User: The target is RNA pyrophosphohydrolase from Pseudomonadota.

Target sequence: MNDKSYRKNVGLIVLNQENQLLVCRRKGQQTWQFPQGGIDTGESPRAAAHRELFEEVGIKQKDVKIIQKSSHWYHYDLPTKYQKRSESMKQFKGQTQKWFLFKALAELEINLLNEIEQEFVDHKWVSFWYPLSHIVPFKKDVYAKVLNEFLPTYIAIAND

Starting binder: SFEKEIEEMEKEVKNFSEEDMNFILKTLKFILALAKETGDEKLVKVFERMIKIVKKFMKEREQ

Co-folded model of the target and the binder:
Amino acid sequence: MNDKSYRKNVGLIVLNQENQLLVCRRKGQQTWQFPQGGIDTGESPRAAAHRELFEEVGIKQKDVKIIQKSSHWYHYDLPTKYQKRSESMKQFKGQTQKWFLFKALAELEINLLNEIEQEFVDHKWVSFWYPLSHIVPFKKDVYAKVLNEFLPTYIAIAND
Amino acid sequence: SFEKEIEEMEKEVKNFSEEDMNFILKTLKFILALAKETGDEKLVKVFERMIKIVKKFMKEREQ
């Protein structure tokens, strides 16, 4: 078994105290995206989610709680131009992701310079409705499905 | 509040492409059906209003 078609990954949706969502932008891109990262060998999706959250945007585990995790793994194919960006990505036709919805327990301080490799160059807090029309097209289907799954929980929290 | 949430939704959705409006409308209808199945009257009302708003924008786009 295992055709190594998709790289295992976590996607991270973070609500601040005002119930706005964190989106980030990579250098040279006009589109926004949620933080995400690969799951290491032997690492649970939950552990990967907290590790990536700290590495990419500087959010500490103690400052958030997980309020929902996706019931499915969502996958997307990578366009050929993105597959050629690194040797590790050449092995995969895309990514498969488990998604986590976090709620801030305190005011969050975003740090995009927390790792040697700076992945994101900008961030902002946006409404739940903003990301779908501002994401790169090949991720749009996954974003739609994930946001759809989390929408009832979001509505309950944001309006309580 | 639900009122504030509907305002935020309206703010972003009014500028959606036709494709994105169709997509969100399908999503809202699916969630409305689930809310009805569970008997969550509050969520039913919220999603009915959101659907109405999206349909309004779609109609305005048709002129």

Advisor: All structures and binding effects discussed here are computed, and none is measured.

User: Round 1 makes E5S and M9I in the binder's first helix. Glu5 hydrogen-bonds to the target's Trp129 and Tyr154, and Met9 rests against Trp129. Would this variant beat the starting design?

Advisor: Probably not; it is predicted to fall short. Ile9 still meets Trp129, but Ser5 bonds to the target's Asn159 instead. Serine may be too short to replace glutamate, though either mutation could be responsible.

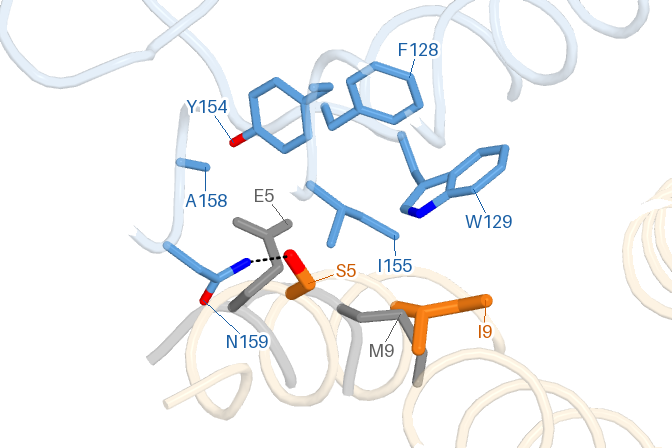
E5S and M9I near target Trp129, Tyr154 and Asn159, with old side chains gray, new ones orange and target residues blue. Only one of the repeated predictions is pictured each time, with dashes for its possible hydrogen bonds; the text goes by what most predictions agree on, which may be fewer bonds.

User: Round 2 tries F16L in the binder's loop and M50Y in its third helix. Both old residues graze the target's Trp129. How does binding compare?

Advisor: It is predicted to be far worse, with no reliable placement on the target. Such light contacts don't explain that.

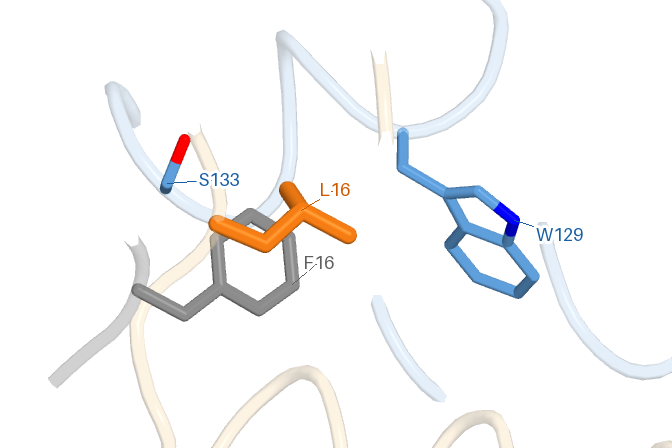
F16L beside target Trp129 and Ser133.

User: Round 3 pairs M9R with F16K, replacing two binder residues beside the target's Trp129. True or false: binding falls below the running best.

Advisor: True, it is predicted to fall far below, and no convincing complex emerges. Positive charges may be poor substitutes for greasy side chains here.

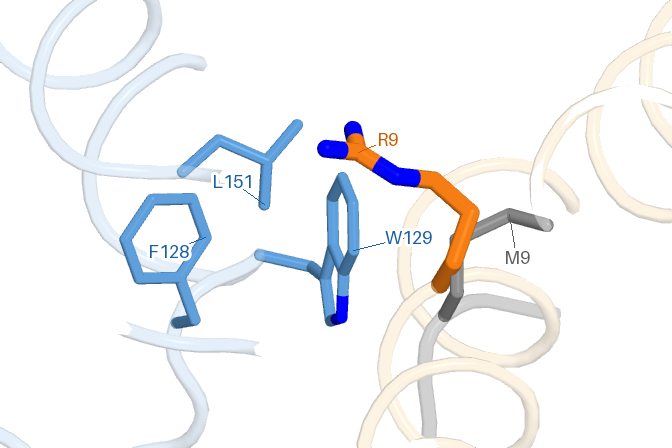
M9R, laid onto the earlier pose, near target Phe128, Trp129 and Leu151.

User: Round 4 combines M9F with I31V. Met9 touches the target's Trp129, and Ile31, in the binder's second helix, touches its Leu151 and Pro152. Is the interface damaged?

Advisor: Yes, binding likely suffers. Both replacements keep those partners, but the binder's Phe2 loses its backbone hydrogen bond to the target's Asn159. The altered bulk may unsettle the first helix.

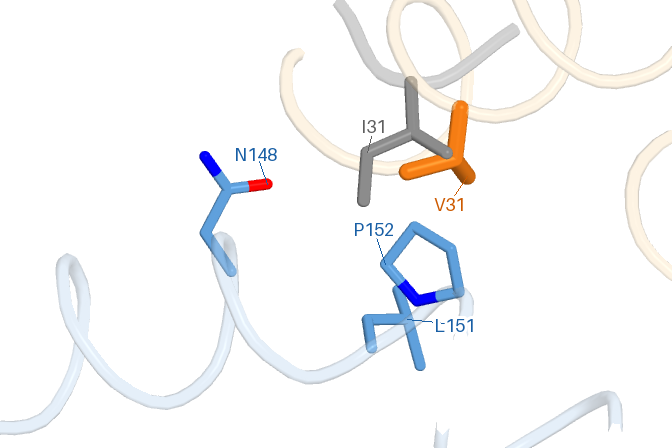
I31V beside target Leu151 and Pro152.

User: Round 5 is E12L. The binder's Glu12, in the first helix, lies against the target's Trp129 and Tyr130. Is this a better binder?

Advisor: No, it is predicted to be much poorer, without a dependable binding position. Leucine might seem suited to aromatic neighbours, and the contacts leave the result unexplained.

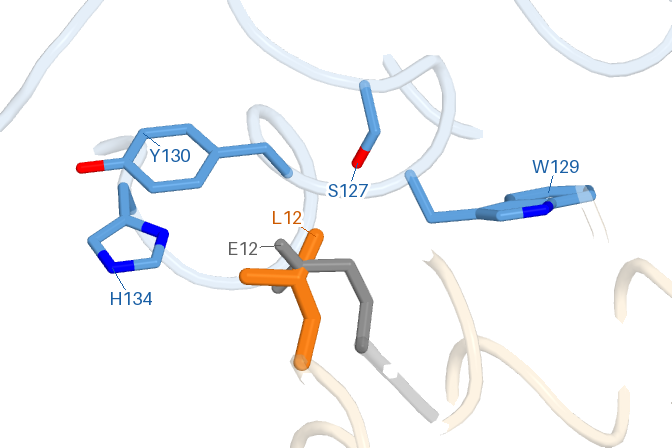
E12L near target Trp129 and Tyr130.

User: Round 6 makes F16L and F23L. The binder's Phe16 brushes the target's Trp129 and Ser133, while Phe23, in the second helix, sits on Ala144. Would this beat the running best?

Advisor: Most likely, yes, and both mutations carry forward. Leu16 meets the target's Leu132, and Leu23 its Lys145 and Asn148. The binder's Asp20 loses its salt bridge to the target's Lys140 and approaches the like-charged Asp141. Closer packing may outweigh that cost, though neither mutation is tested alone.

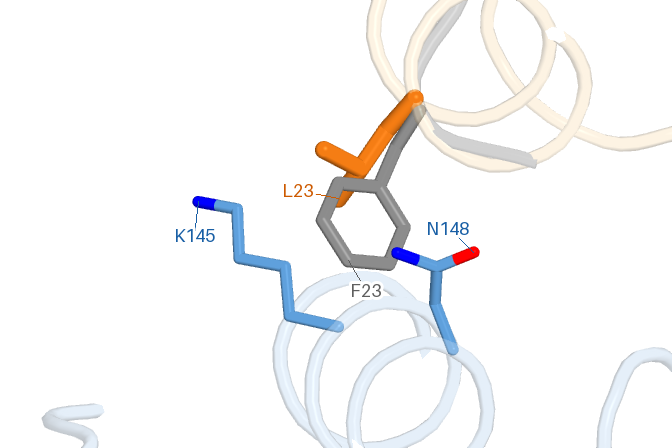
F23L beside target Lys145 and Asn148, with the old binder laid onto the new pose.

User: Round 7 tries L23I and M50A. The binder's Leu23 contacts the target's Lys145 and Asn148, and Met50 just reaches Trp129. How does it compare with the running best?

Advisor: Predicted binding is far worse, with no trustworthy pose. Isoleucine branches near the backbone and may fit badly, or alanine may hollow out the binder's core.

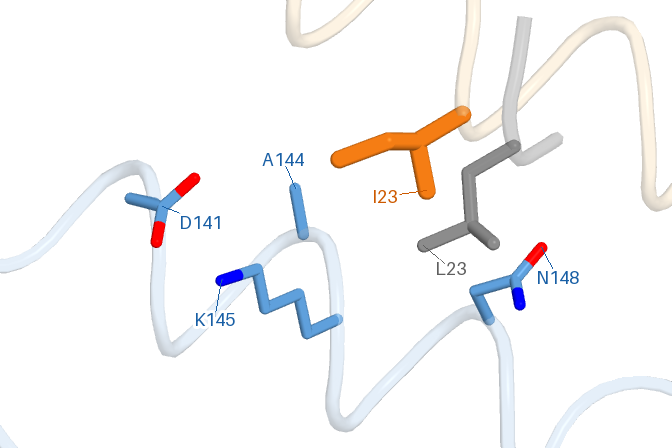
L23I near target Ala144, Lys145 and Asn148.

User: Round 8 makes L16F and I31L. The binder's Leu16 touches the target's Leu132, and Ile31 its Leu151, Pro152 and Ile155. True or false: this binds less well than the running best.

Advisor: False; it is predicted to bind better, and both mutations stay. The restored Phe16 holds Leu132, while Leu31 keeps only Pro152. The binder's Met50 now reaches Ile155, and its Asp20 leaves the target's Asp141 for Leu132. Reduced charge repulsion may help.

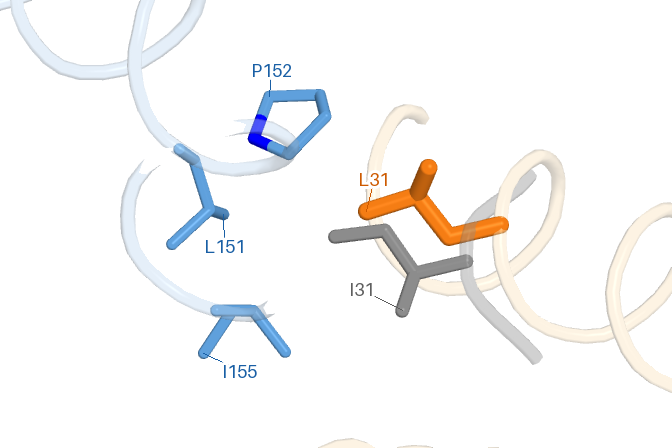
I31L beside target Leu151, Pro152 and Ile155.

User: Round 9 pairs E12I with L31M. The binder's Glu12 lies on the target's Trp129 and Tyr130 and now hydrogen-bonds to Ser133; Leu31 touches Pro152. Does this harm the interface?

Advisor: No, binding likely holds, but the running best stands. The binder shifts, with Ile12 against Trp129 and Leu132, and Met31 still on Pro152. New packing by its Phe2 may offset lost hydrogen bonds.

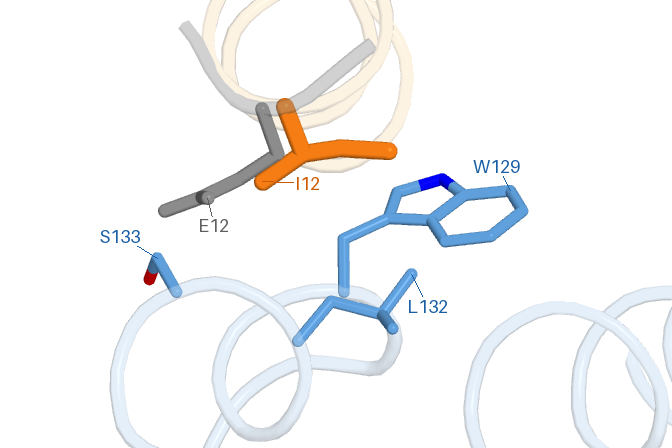
E12I near target Trp129, Leu132 and Ser133, with the old binder laid onto the new pose.

User: Round 10 makes E5D and L28V. The binder's Glu5 bonds to the target's Trp129 and Tyr154, and Leu28, in the second helix, skims Leu151. Is this the better binder?

Advisor: No, it is expected to be far poorer and finds no credible pose. Aspartate keeps the charge but, like serine earlier, may lack the reach. Valine could also disturb the helix.

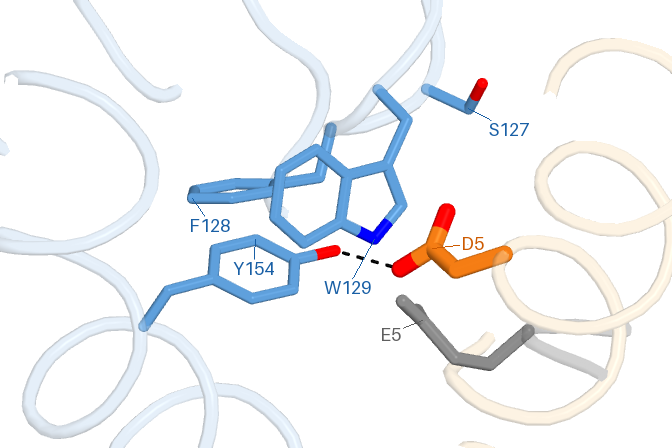
E5D near target Trp129 and Tyr154.

User: Round 11 tries E12Y and K42R. The binder's Glu12 contacts the target's Trp129, Tyr130 and Ser133, and Lys42, in the third helix, bonds to the backbone of Asn159. Would it beat the running best?

Advisor: Probably not; they are predicted to be even, so neither mutation is kept. Arg42 preserves the backbone bond. Tyr12 spreads across Ser127, Trp129, Tyr130 and His134, perhaps compensating for the lost bond to Ser133.

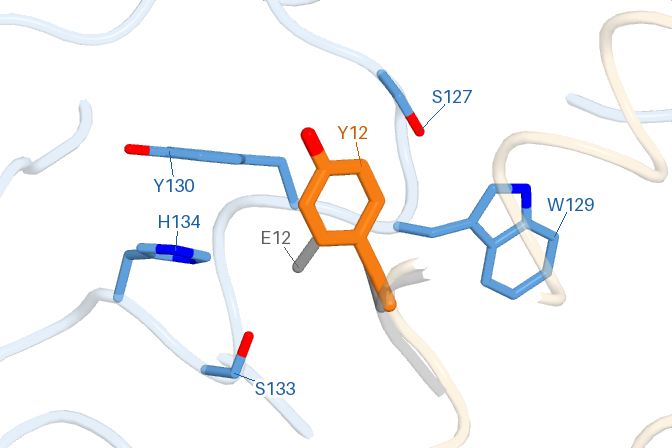
E12Y among target Ser127, Trp129, Tyr130, Ser133 and His134.

User: Round 12 is D20A. The binder's Asp20, in the second helix, presses against the target's Leu132. How does binding compare afterwards?

Advisor: It is predicted to be far better, making this the running best. Ala20 only grazes Leu132 and Ala144, while the binder's Phe2 settles onto the target's Ile155, Ala158 and Asn159. The likely benefit is removing a charge that has to shed water beside a hydrophobic residue.

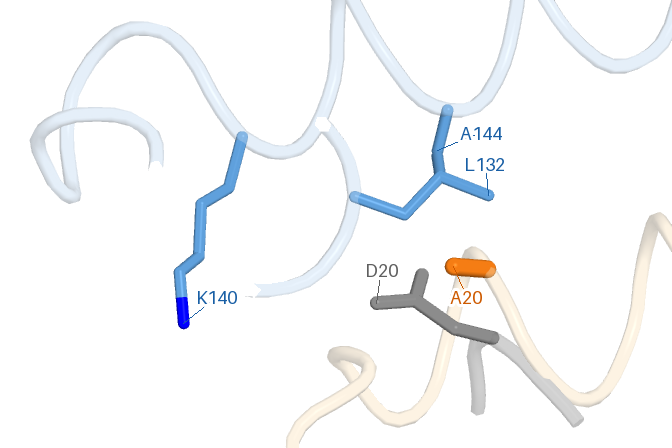
D20A near target Leu132, Lys140 and Ala144.

User: Round 13 is E12K. The binder's Glu12 lies on the target's Trp129 and Tyr130, now bonding to both Ser133 and His134. True or false: binding no longer matches the running best.

Advisor: True, it is predicted to weaken. Lys12 touches Trp129, Tyr130 and His134 but makes no hydrogen bonds to them or to Ser133, and its packing apparently cannot make up the difference.

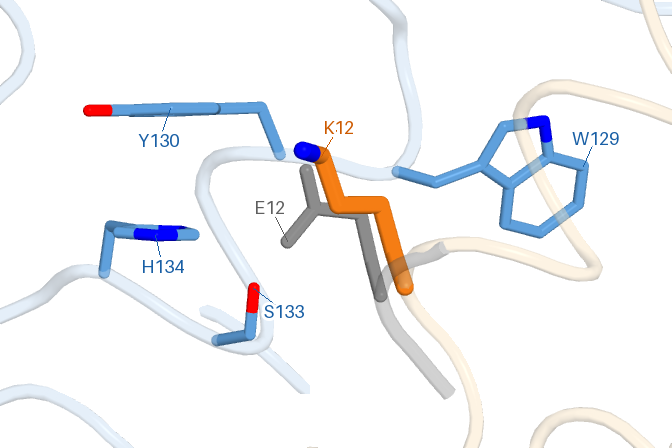
E12K near target Trp129, Tyr130, Ser133 and His134.

User: Round 14 combines E8A and E12F in the first helix. Glu8 touches the target's Ser127, and Glu12 has those same partners. Does the interface suffer?

Advisor: Yes, binding likely drops. Ala8 hardly reaches Ser127, and Phe12 meets Trp129, Tyr130 and His134 without hydrogen bonding. The binder's Glu19 also loses its salt bridge to the target's Lys145. Any of these losses could contribute.

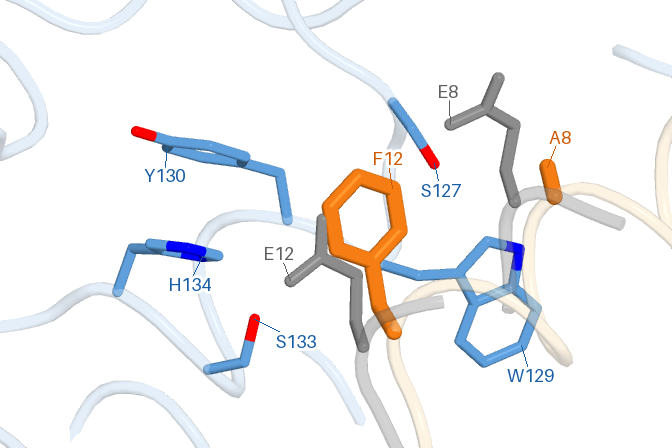
E12F and E8A near target Ser127, Trp129, Tyr130 and His134.

User: Round 15 is A20L. The binder's Ala20 lightly touches the target's Leu132 and Ala144. Does leucine make a better binder?

Advisor: No, a far poorer one by prediction. Leu20 packs against both, yet the binder's Phe2 loses the target's Ile155 and Ala158. The larger side chain probably acts as a wedge, suggesting that size matters here as well as charge.

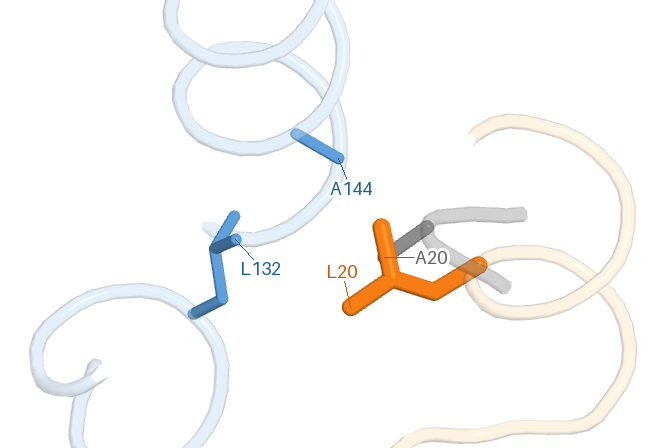
A20L beside target Leu132 and Ala144.

User: Round 16 makes E19D and L23M in the second helix. Glu19 forms a salt bridge with the target's Lys145 but sits near its Asp141; Leu23 contacts Ala144, Lys145 and Asn148. Would this beat the running best?

Advisor: Probably not; predicted binding is about level, so the running best stays. Met23 keeps leucine's partners. Asp19 loses the salt bridge and remains near Asp141, so that bridge may add little.

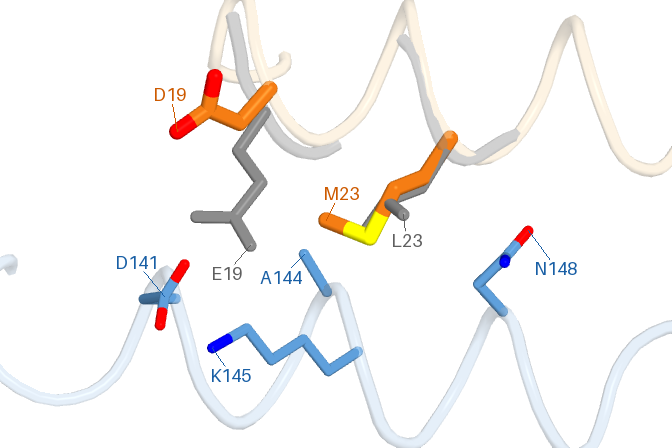
L23M and E19D near target Asp141, Ala144, Lys145 and Asn148.

User: Which design is best overall, and what does this target want?

Advisor: The round 12 design, carrying D20A, F23L and I31L, is predicted to bind far better than the start, with a confidently modelled interface.

Final binder: SFEKEIEEMEKEVKNFSEEAMNLILKTLKFLLALAKETGDEKLVKVFERMIKIVKKFMKEREQ

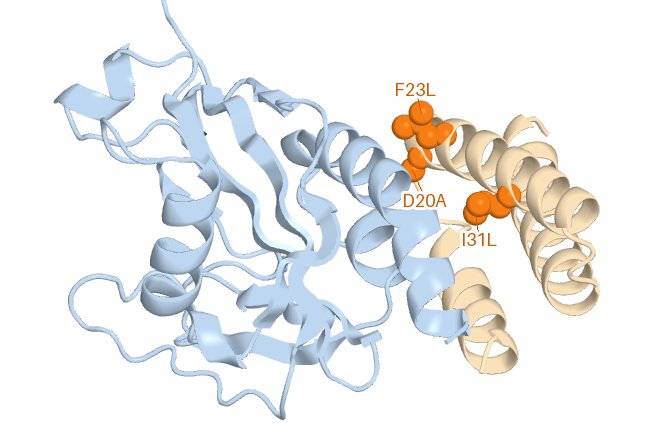
The final complex, with the target pale blue, the binder pale orange and side chains that differ from the start as orange spheres.

The predictions favor hydrophobic cover for the target's Trp129 and Leu132, supplied by the binder's Met9, Phe16 and Ile24, and for its Ile155, supplied by Phe2 and Phe47. Leucine or methionine suits binder position 23, against the target's Ala144, Lys145 and Asn148, and position 31, against Pro152.

They also favor a long hydrogen-bonding glutamate at binder position 5, reaching the target's Trp129 and Tyr154. Glutamate at 12 is never bettered, although isoleucine and tyrosine hold level in paired mutations.

The clearest preference is for a small, uncharged residue at binder position 20, where alanine far outperforms aspartate and leucine. The predictions also argue against leucine or lysine at 12 and, less certainly because those mutations come in pairs, against shortening Glu5, putting positive charges at 9 and 16, or replacing Met50.